# Side-chain preferences of a minibinder against a MoaF-like protein

The target is a MoaF-like domain-containing protein from the Comamonadaceae. Its binding site is formed by several strands and their adjoining loops, and is addressed here by a 68-residue minibinder.

Target sequence: MNDDKTLPPFAGRTFEVRYGETMTALNIYAADGQTMRYEVTAGPFKGATAEVRYQAEALGPGLYALSWQEADQGTVVHVDDFEGGHSRSYYTTAGHDFVRMAGTLREVAAA

Starting binder sequence: MEDIRVRYEGRNYRILEMEEMPKEYVLQGKRAFKFIAEDEDGQRYKGILIKSKDNSYSIQEDSLEPIN

Predicted starting complex, target first:
């Protein structure tokens, strides 16, 4: 119901996603509602970062489809339930691997 | 196995064994491997090796552990 304010409710906020043993990351959403920086904090790619421009579509209360393209042209879609605390990631690499991950989503670094 | 040598924190390591981690371990064109290596002094280590899309190898920060 707040979609007529034009910013997603997660703009300016930081969330931790944890996909089992594969990866834990911080998703840092800029206040502009258009950019997100992620930092991998656990797993083999710990220390990896990127800044992406995402598009978000509300699917229901607190539930969003987020999509972006990595610098190498890989594509990412998340289905993120910010109220239920769940995240699903669908990642197609530039090399045509297709990776699906599911895990938890929780807010951190509260304002 | 290929003759792979990696510099890490000022020391050289010769990769003795490596095994690719499961397929979900990919990010930004990189793939991850578990490895065993030997440093310049003959000390053995285990850790995580990252293969980048340019085919270069690096030791993942904080993954290196000595073994007996």
């Amino acid at each position: 119901m707040n979609d007529d304010k034009t910013l997603p409710p997660f703009a300016g906020r930081t969330f931790e996603v944890r996909y089992g043993e594969t990866m834990t990351a911080l998703n840092i959403y800029a206040a502009d509602g258009q950019t997100m920086r992620y930092e991998v904090t656990a797993g083999p790619f710990k220390g990896a970062t990127a800044e992406v421009r995402y598009q978000a579509e509300a699917l229901g209360p607190g539930l969003y489809a987020l999509s972006w393209q990595e610098a190498d042209q890989g594509t990412v879609v998340h289905v993120d339930d910010f109220e239920g605390g769940h995240s699903r990631s669908y990642y197609t690499t530039a090399g045509h691997d297709f990776v699906r991950m599911a895990g938890t989503l929780r807010e951190v670094a509260a304002a | 196995m290929e003759d792979i040598r990696v510099r890490y924190e000022g020391r050289n390591y010769r990769i003795l064994e490596m095994e690719e981690m499961p397929k979900e371990y990919v990010l930004q064109g990189k793939r991850a491997f578990k490895f065993i290596a030997e440093d310049e002094d003959g000390q053995r280590y285990k850790g995580i090796l990252i293969k980048s899309k340019d085919n270069s190898y690096s030791i993942q920060e904080d993954s290196l552990e000595p073994i007996n």

At the outset, binder loop residues 24 to 28 lie across a target surface that includes Thr22, Met23, Tyr38, Tyr91, Thr93 and Val99. Several binder side chains gather around the target loop bearing Pro44 and Phe45, and binder Arg31 pairs with target Asp97. All structures and outcomes described here come from computation, not from laboratory measurement. Each design is made from, and compared with, the best binder so far, called the incumbent.

## The Pro44 contact and the binder's C-terminus

The substitution Q60A is expected to help greatly. Binder loop residue 60 rests against target Pro44 as either glutamine or alanine, so the gain involves no new partner. A methyl group may simply fit beside the proline ring more easily than a long polar side chain. This design becomes the incumbent.

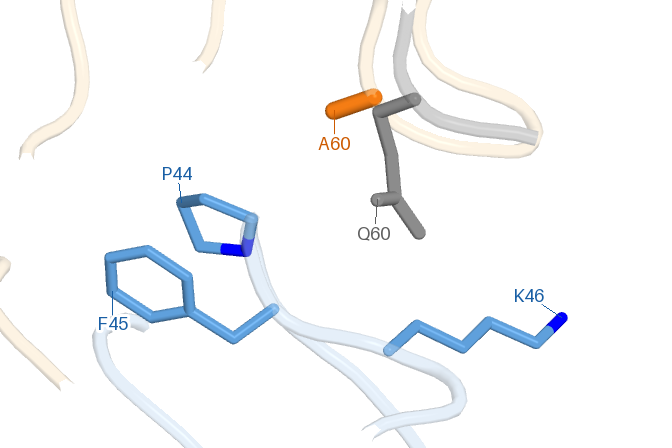
Q60A beside target Pro44, Phe45 and Lys46, with the old side chain in gray, the new one in orange and target residues in blue. Dashes in these pictures mark polar contacts in a single prediction; the text counts only contacts that most of the models share.

I67L leaves predicted affinity essentially unchanged. Neither isomer makes lasting contact with the target from this position near the binder's C-terminus, and the incumbent stands.

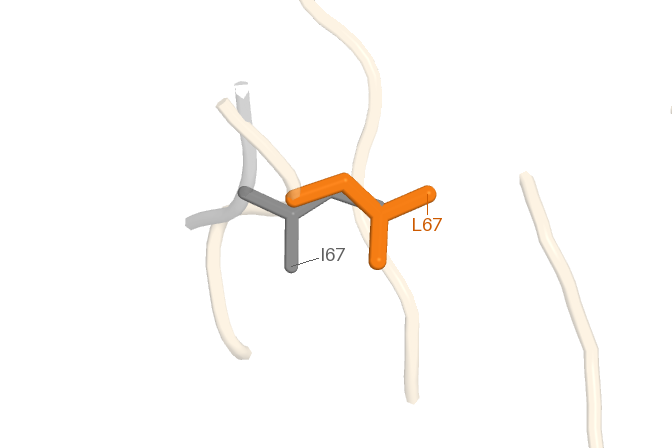
I67L, with no target residue near enough to be drawn.

## The binding loop and its periphery

With E24M+G29K+K30A, predicted affinity decreases sharply. In the incumbent, binder Glu24 lies against target Thr22, Gly29 grazes target Asp72 and Tyr91, and Lys30 leans on target Phe45. The variant cannot be placed reliably on the target, so its contacts are unknown, and no single substitution can be blamed.

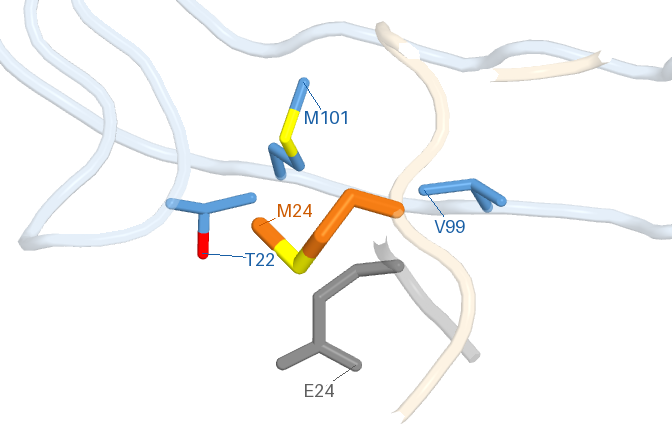
E24M, overlaid on the earlier design's pose, near target Thr22, Val99 and Met101.

F35V+K53P+I67L is expected to help. Binder Lys53 only brushes target Asp72, and proline gives up even that, while positions 35 and 67 have no persistent target contact before or after. The contacts do not explain the gain, which might arise within the binder's own fold. All three substitutions are carried forward.

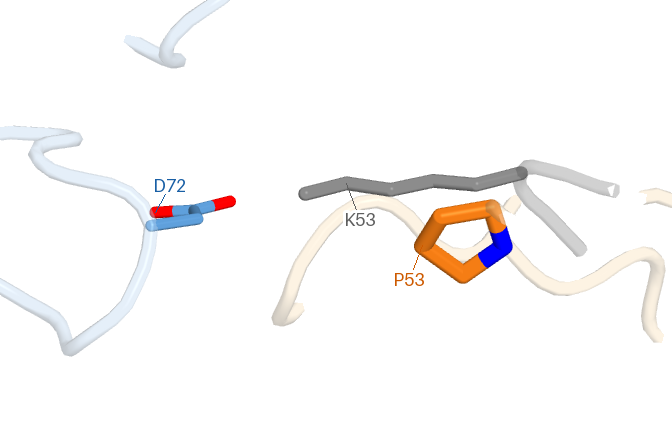
K53P and target Asp72.

E24S+L27F+V35A is expected to hurt badly. Binder Leu27 sits against target Met23 and Phe45, and phenylalanine additionally reaches target Tyr38, Val40, Ala48 and Tyr91. However, Ser24 hardly meets target Val99, where glutamate rested, and position 35 still has no partner. Binder Met21 and Val26 lose target Pro44 and Thr93, respectively, and Gln28 loses its hydrogen bond to the backbone of target Thr49. The larger ring may gain its contacts by displacing its neighbours, although this design does not isolate it.

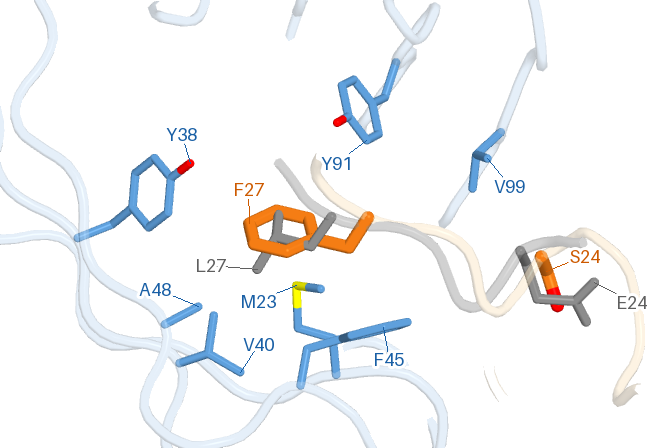
L27F and E24S with target Met23, Tyr38, Phe45, Tyr91 and Val99.

Predicted affinity increases with E20Q+K34Y+E61I. Binder Glu61 only skims target Lys46 and Gly47, whereas isoleucine settles against Lys46, plausibly along the hydrocarbon part of that side chain. Binder strand positions 20 and 34 remain without steady partners, and Met21 loses its packing against target Pro44. The Ile61 contact is an attractive explanation, but its share of the gain is unknown. The three substitutions join the incumbent.

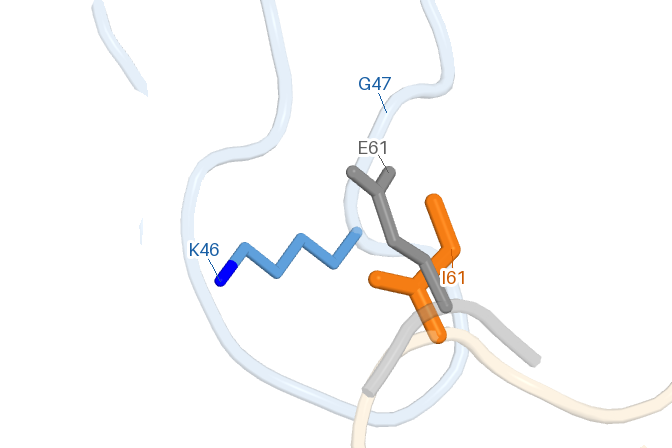
E61I beside target Lys46 and Gly47.

## The nonpolar patch at Met23, Pro44 and Phe45

L27F alone decreases predicted affinity. The ring keeps leucine's contacts with target Met23 and Phe45 and adds Tyr38 and Ala48, but binder Gln28 again loses its bond to the backbone of target Thr49. That loss can now be traced to phenylalanine, suggesting that the extra nonpolar contact does not repay the disturbance next door.

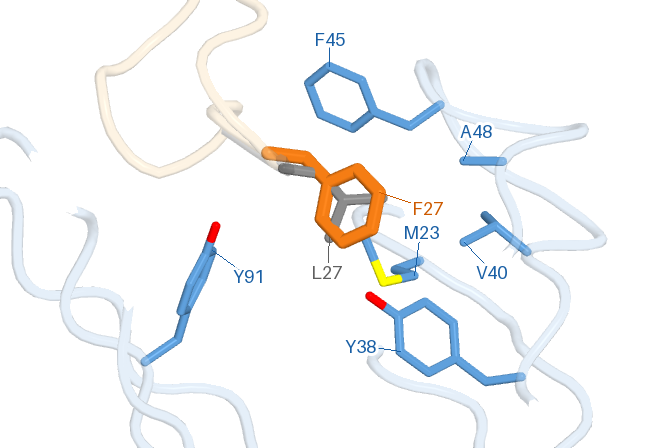
L27F among target Met23, Tyr38, Phe45 and Ala48.

For L27A, the predicted decrease in affinity is large. Alanine still touches target Phe45 but no longer reaches Met23, probably leaving nonpolar surface poorly covered. Together with the phenylalanine result, this points to a space suited to a side chain of leucine's size.

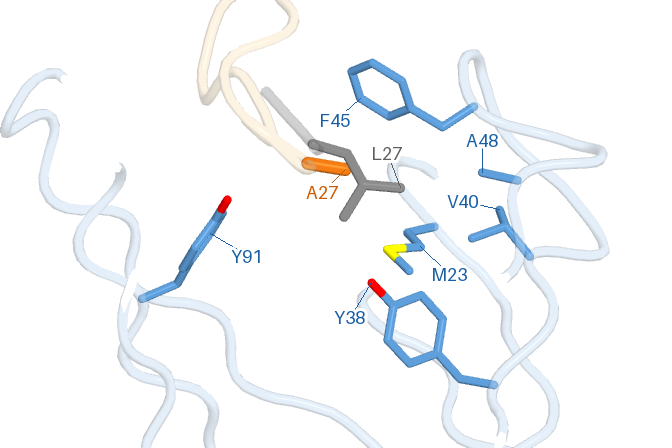
L27A with target Met23, Tyr38 and Phe45.

A60I is expected to hurt considerably. Isoleucine meets target Pro44 just as alanine does, but the adjacent binder Ile61 comes away from target Lys46. A bulky, branched residue may push this loop outward, which would agree with alanine's earlier advantage over glutamine.

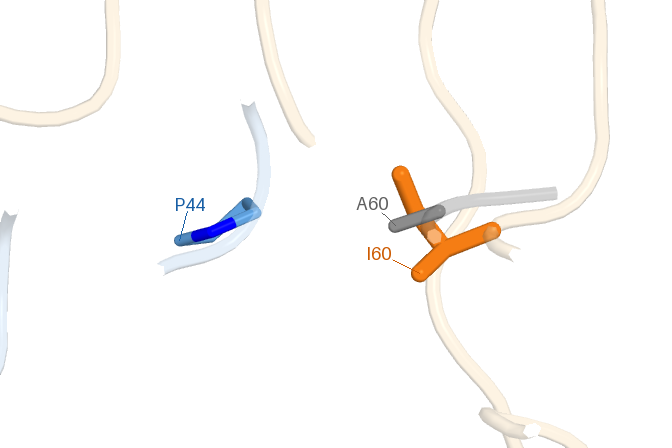
A60I next to target Pro44.

M21F+L27S+A60Y brings a steep decrease in predicted affinity. It replaces binder Met21, which only grazes target Pro44, puts a small polar residue where Leu27 covered target Met23 and Phe45, and enlarges Ala60 beside Pro44. No dependable model of the complex results. The last two changes echo earlier unfavourable shifts in size, but their effects cannot be separated here.

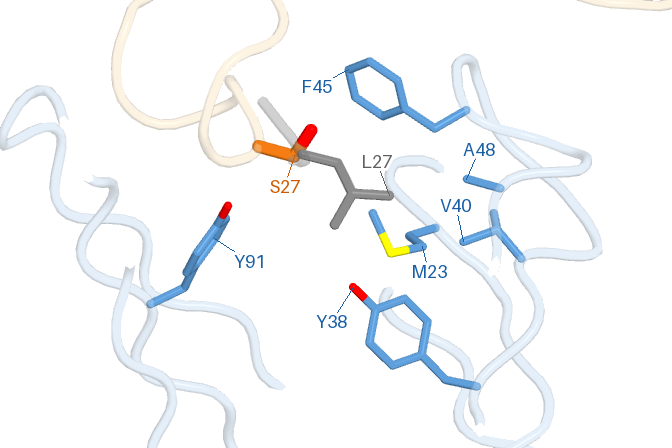
L27S, overlaid on the earlier design's pose, near target Met23, Tyr38 and Phe45.

Predicted affinity decreases markedly with E24D+G29N+A32V. On the binder's third strand, Val32 presses on target Phe45, which alanine scarcely reached. Asp24, shorter than glutamate, retains little contact with target Val99, and Asn29 remains as marginal to target Asp72 and Tyr91 as glycine was. Meanwhile, binder Gln28 loses its hydrogen bond to target Tyr38, and binder Lys30 and Ile50 lose target Phe45 and Pro44, respectively. A local gain thus appears to be outweighed by scattered losses.

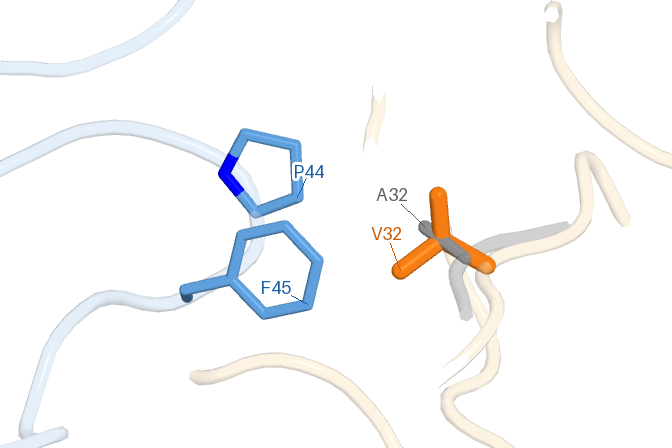
A32V beside target Pro44 and Phe45.

## The surface between Thr22 and Pro44

Y25L+L27P+I61M is expected to hurt severely. In the incumbent, binder Tyr25 spans target Thr22 and Pro44, Leu27 covers target Met23 and Phe45, and Ile61 meets target Lys46. The variant's position on the target is uncertain. Proline could distort the binding loop by restricting its backbone, but any of the substitutions may contribute.

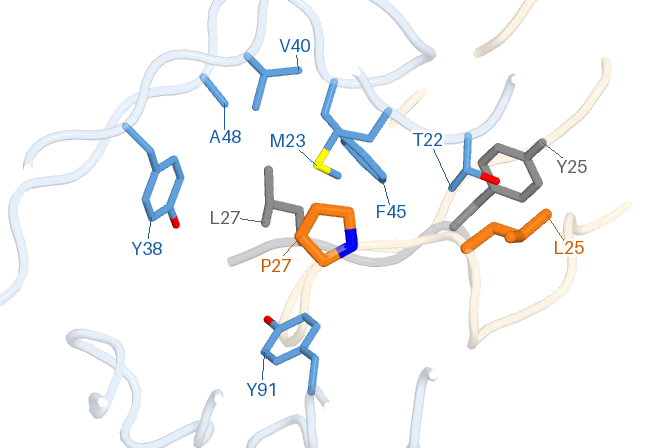
L27P and Y25L, overlaid on the earlier design's pose, with target Thr22, Met23 and Phe45.

Y25E+L27M+A60M also greatly decreases predicted affinity, and yields no trustworthy arrangement of the complex. A charge replaces the aromatic ring at target Thr22 and Pro44, while flexible methionines replace the leucine at target Met23 and Phe45 and the alanine at Pro44. Each could impair the fit, but there are no reliable new contacts to show how.

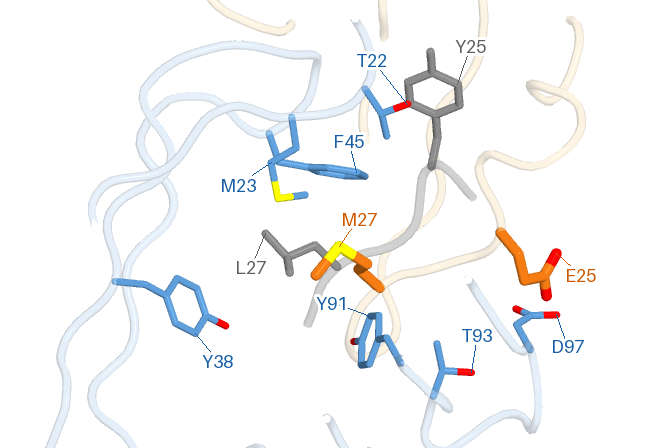
L27M and Y25E, overlaid on the earlier design's pose, with target Thr22, Met23, Phe45 and Asp97.

On its own, Y25Q is expected to hurt. Glutamine still reaches target Thr22 and Pro44, and binder Met21 regains Pro44, but binder Ala60 and Ile61 lose target Pro44 and Lys46, respectively. The tyrosine ring may therefore help to seat the binder so that both loops engage.

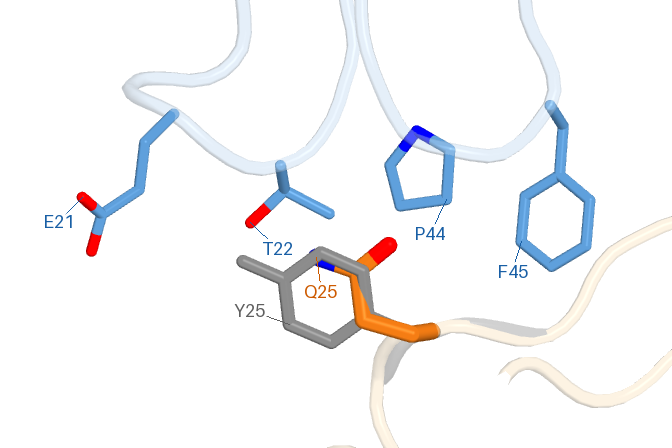
Y25Q with target Glu21, Thr22, Pro44 and Phe45.

Y25L produces a large decrease in predicted affinity. Leucine keeps the contact with target Thr22 but loses Pro44. Since polar glutamine reaches both and costs less, spanning these residues seems to matter more than hydrophobicity alone.

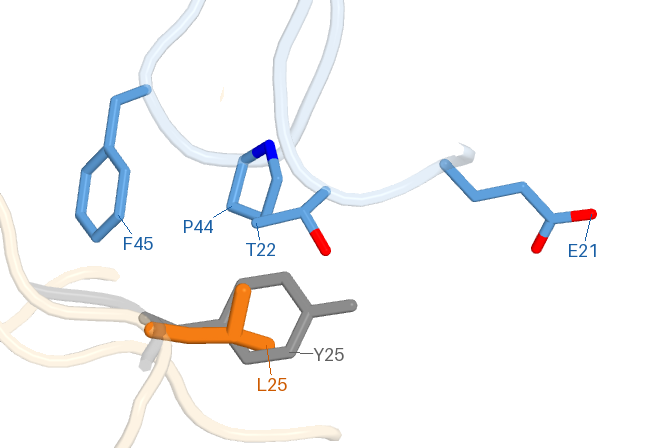
Y25L with target Glu21, Thr22, Pro44 and Phe45.

## The acidic edge at Asp72 and Asp97

R31N is expected to hurt greatly. Binder Arg31, on the third strand, forms a salt bridge with target Asp97 that short, neutral asparagine cannot reproduce. This single substitution leaves the binder without a convincing placement, suggesting that the charge pair helps to anchor the complex.

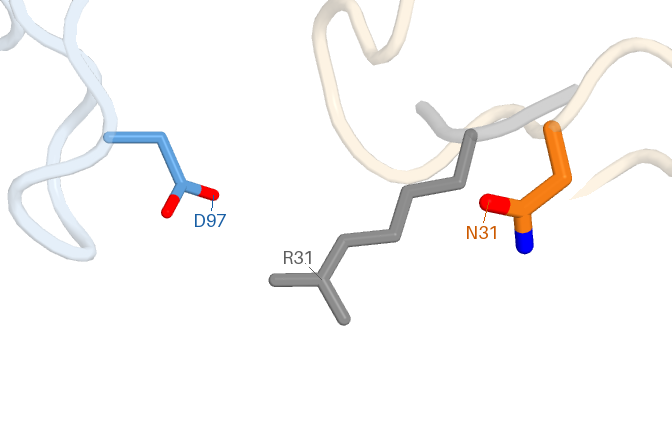
R31N and target Asp97.

With E24Q+G29E+A32V, predicted affinity decreases. Where binder Gly29 made only glancing contact, glutamate hydrogen-bonds to target Thr93 and the backbone of Ala94 and Gly95, and rests on Ala94. It also brings negative charge close to target Asp72 and Asp97. Binder Val32 meets target Phe45, Gln24 loosens the contact with target Val99, and Leu27 leaves target Met23. Binder Gln28 trades its bonds to target Tyr38 and Thr49 for a bond to Glu70 and contact with Asp72. Repulsion and loop rearrangement plausibly outweigh the new bonds, and the incumbent is retained.

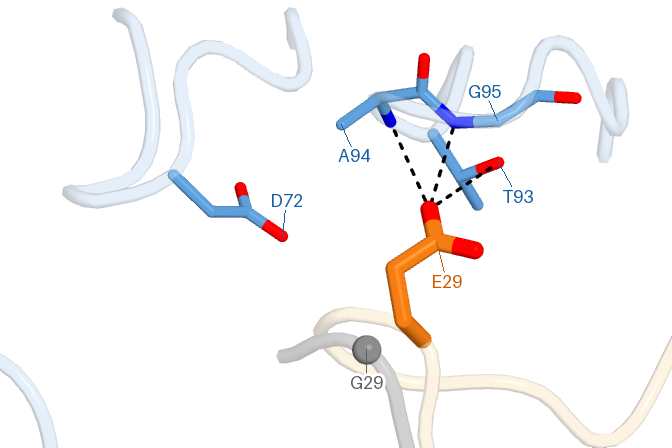
G29E with target Asp72, Thr93, Ala94 and Gly95.

## The interface as a whole

The best design combines Q60A, F35V+K53P+I67L and E20Q+K34Y+E61I. Its predicted affinity is far higher than that of the starting binder, and its interface is modelled with confidence.

Final binder sequence: MEDIRVRYEGRNYRILEMEQMPKEYVLQGKRAFYVIAEDEDGQRYKGILIKSPDNSYSIAIDSLEPLN

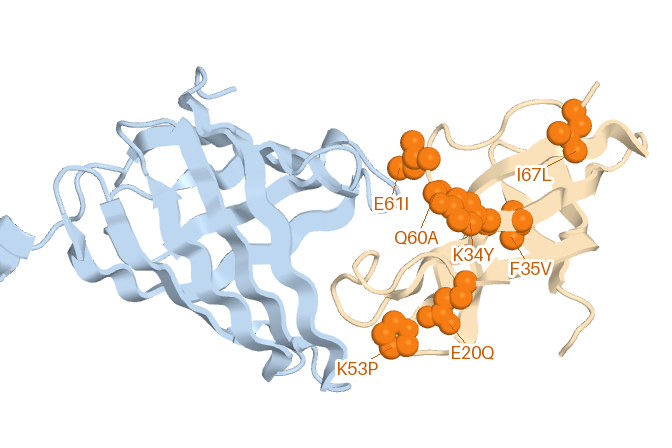
The final complex, with the target in pale blue, the binder in pale orange and side chains that differ from the start as orange spheres.

The predictions favor a binder that closely fits the target's nonpolar patch: tyrosine at 25 to span target Thr22 and Pro44, leucine at 27 to cover target Met23 and Phe45, and a residue as small as alanine at 60 against Pro44. Binder Lys30, Ile48 and Ile50 complete the packing around the target loop, while Glu24 and Val26 rest on target Val99 and Thr93. Binder Ile61 and Asp62 engage target Lys46 through packing and a salt bridge, although neither is tested alone.

Among polar contacts, the predictions favor arginine at 31 opposite target Asp97, and glutamine at 28 positioned to bond with target Tyr38, Tyr91 and the Thr49 backbone. Glycine is the prudent choice at 29, though its replacements appear only in combinations. The changes to avoid are added bulk at 60, a larger or smaller residue at 27, loss of the ring at 25 or the charge at 31, and new contacts gained at the expense of the existing Gln28 hydrogen bonds.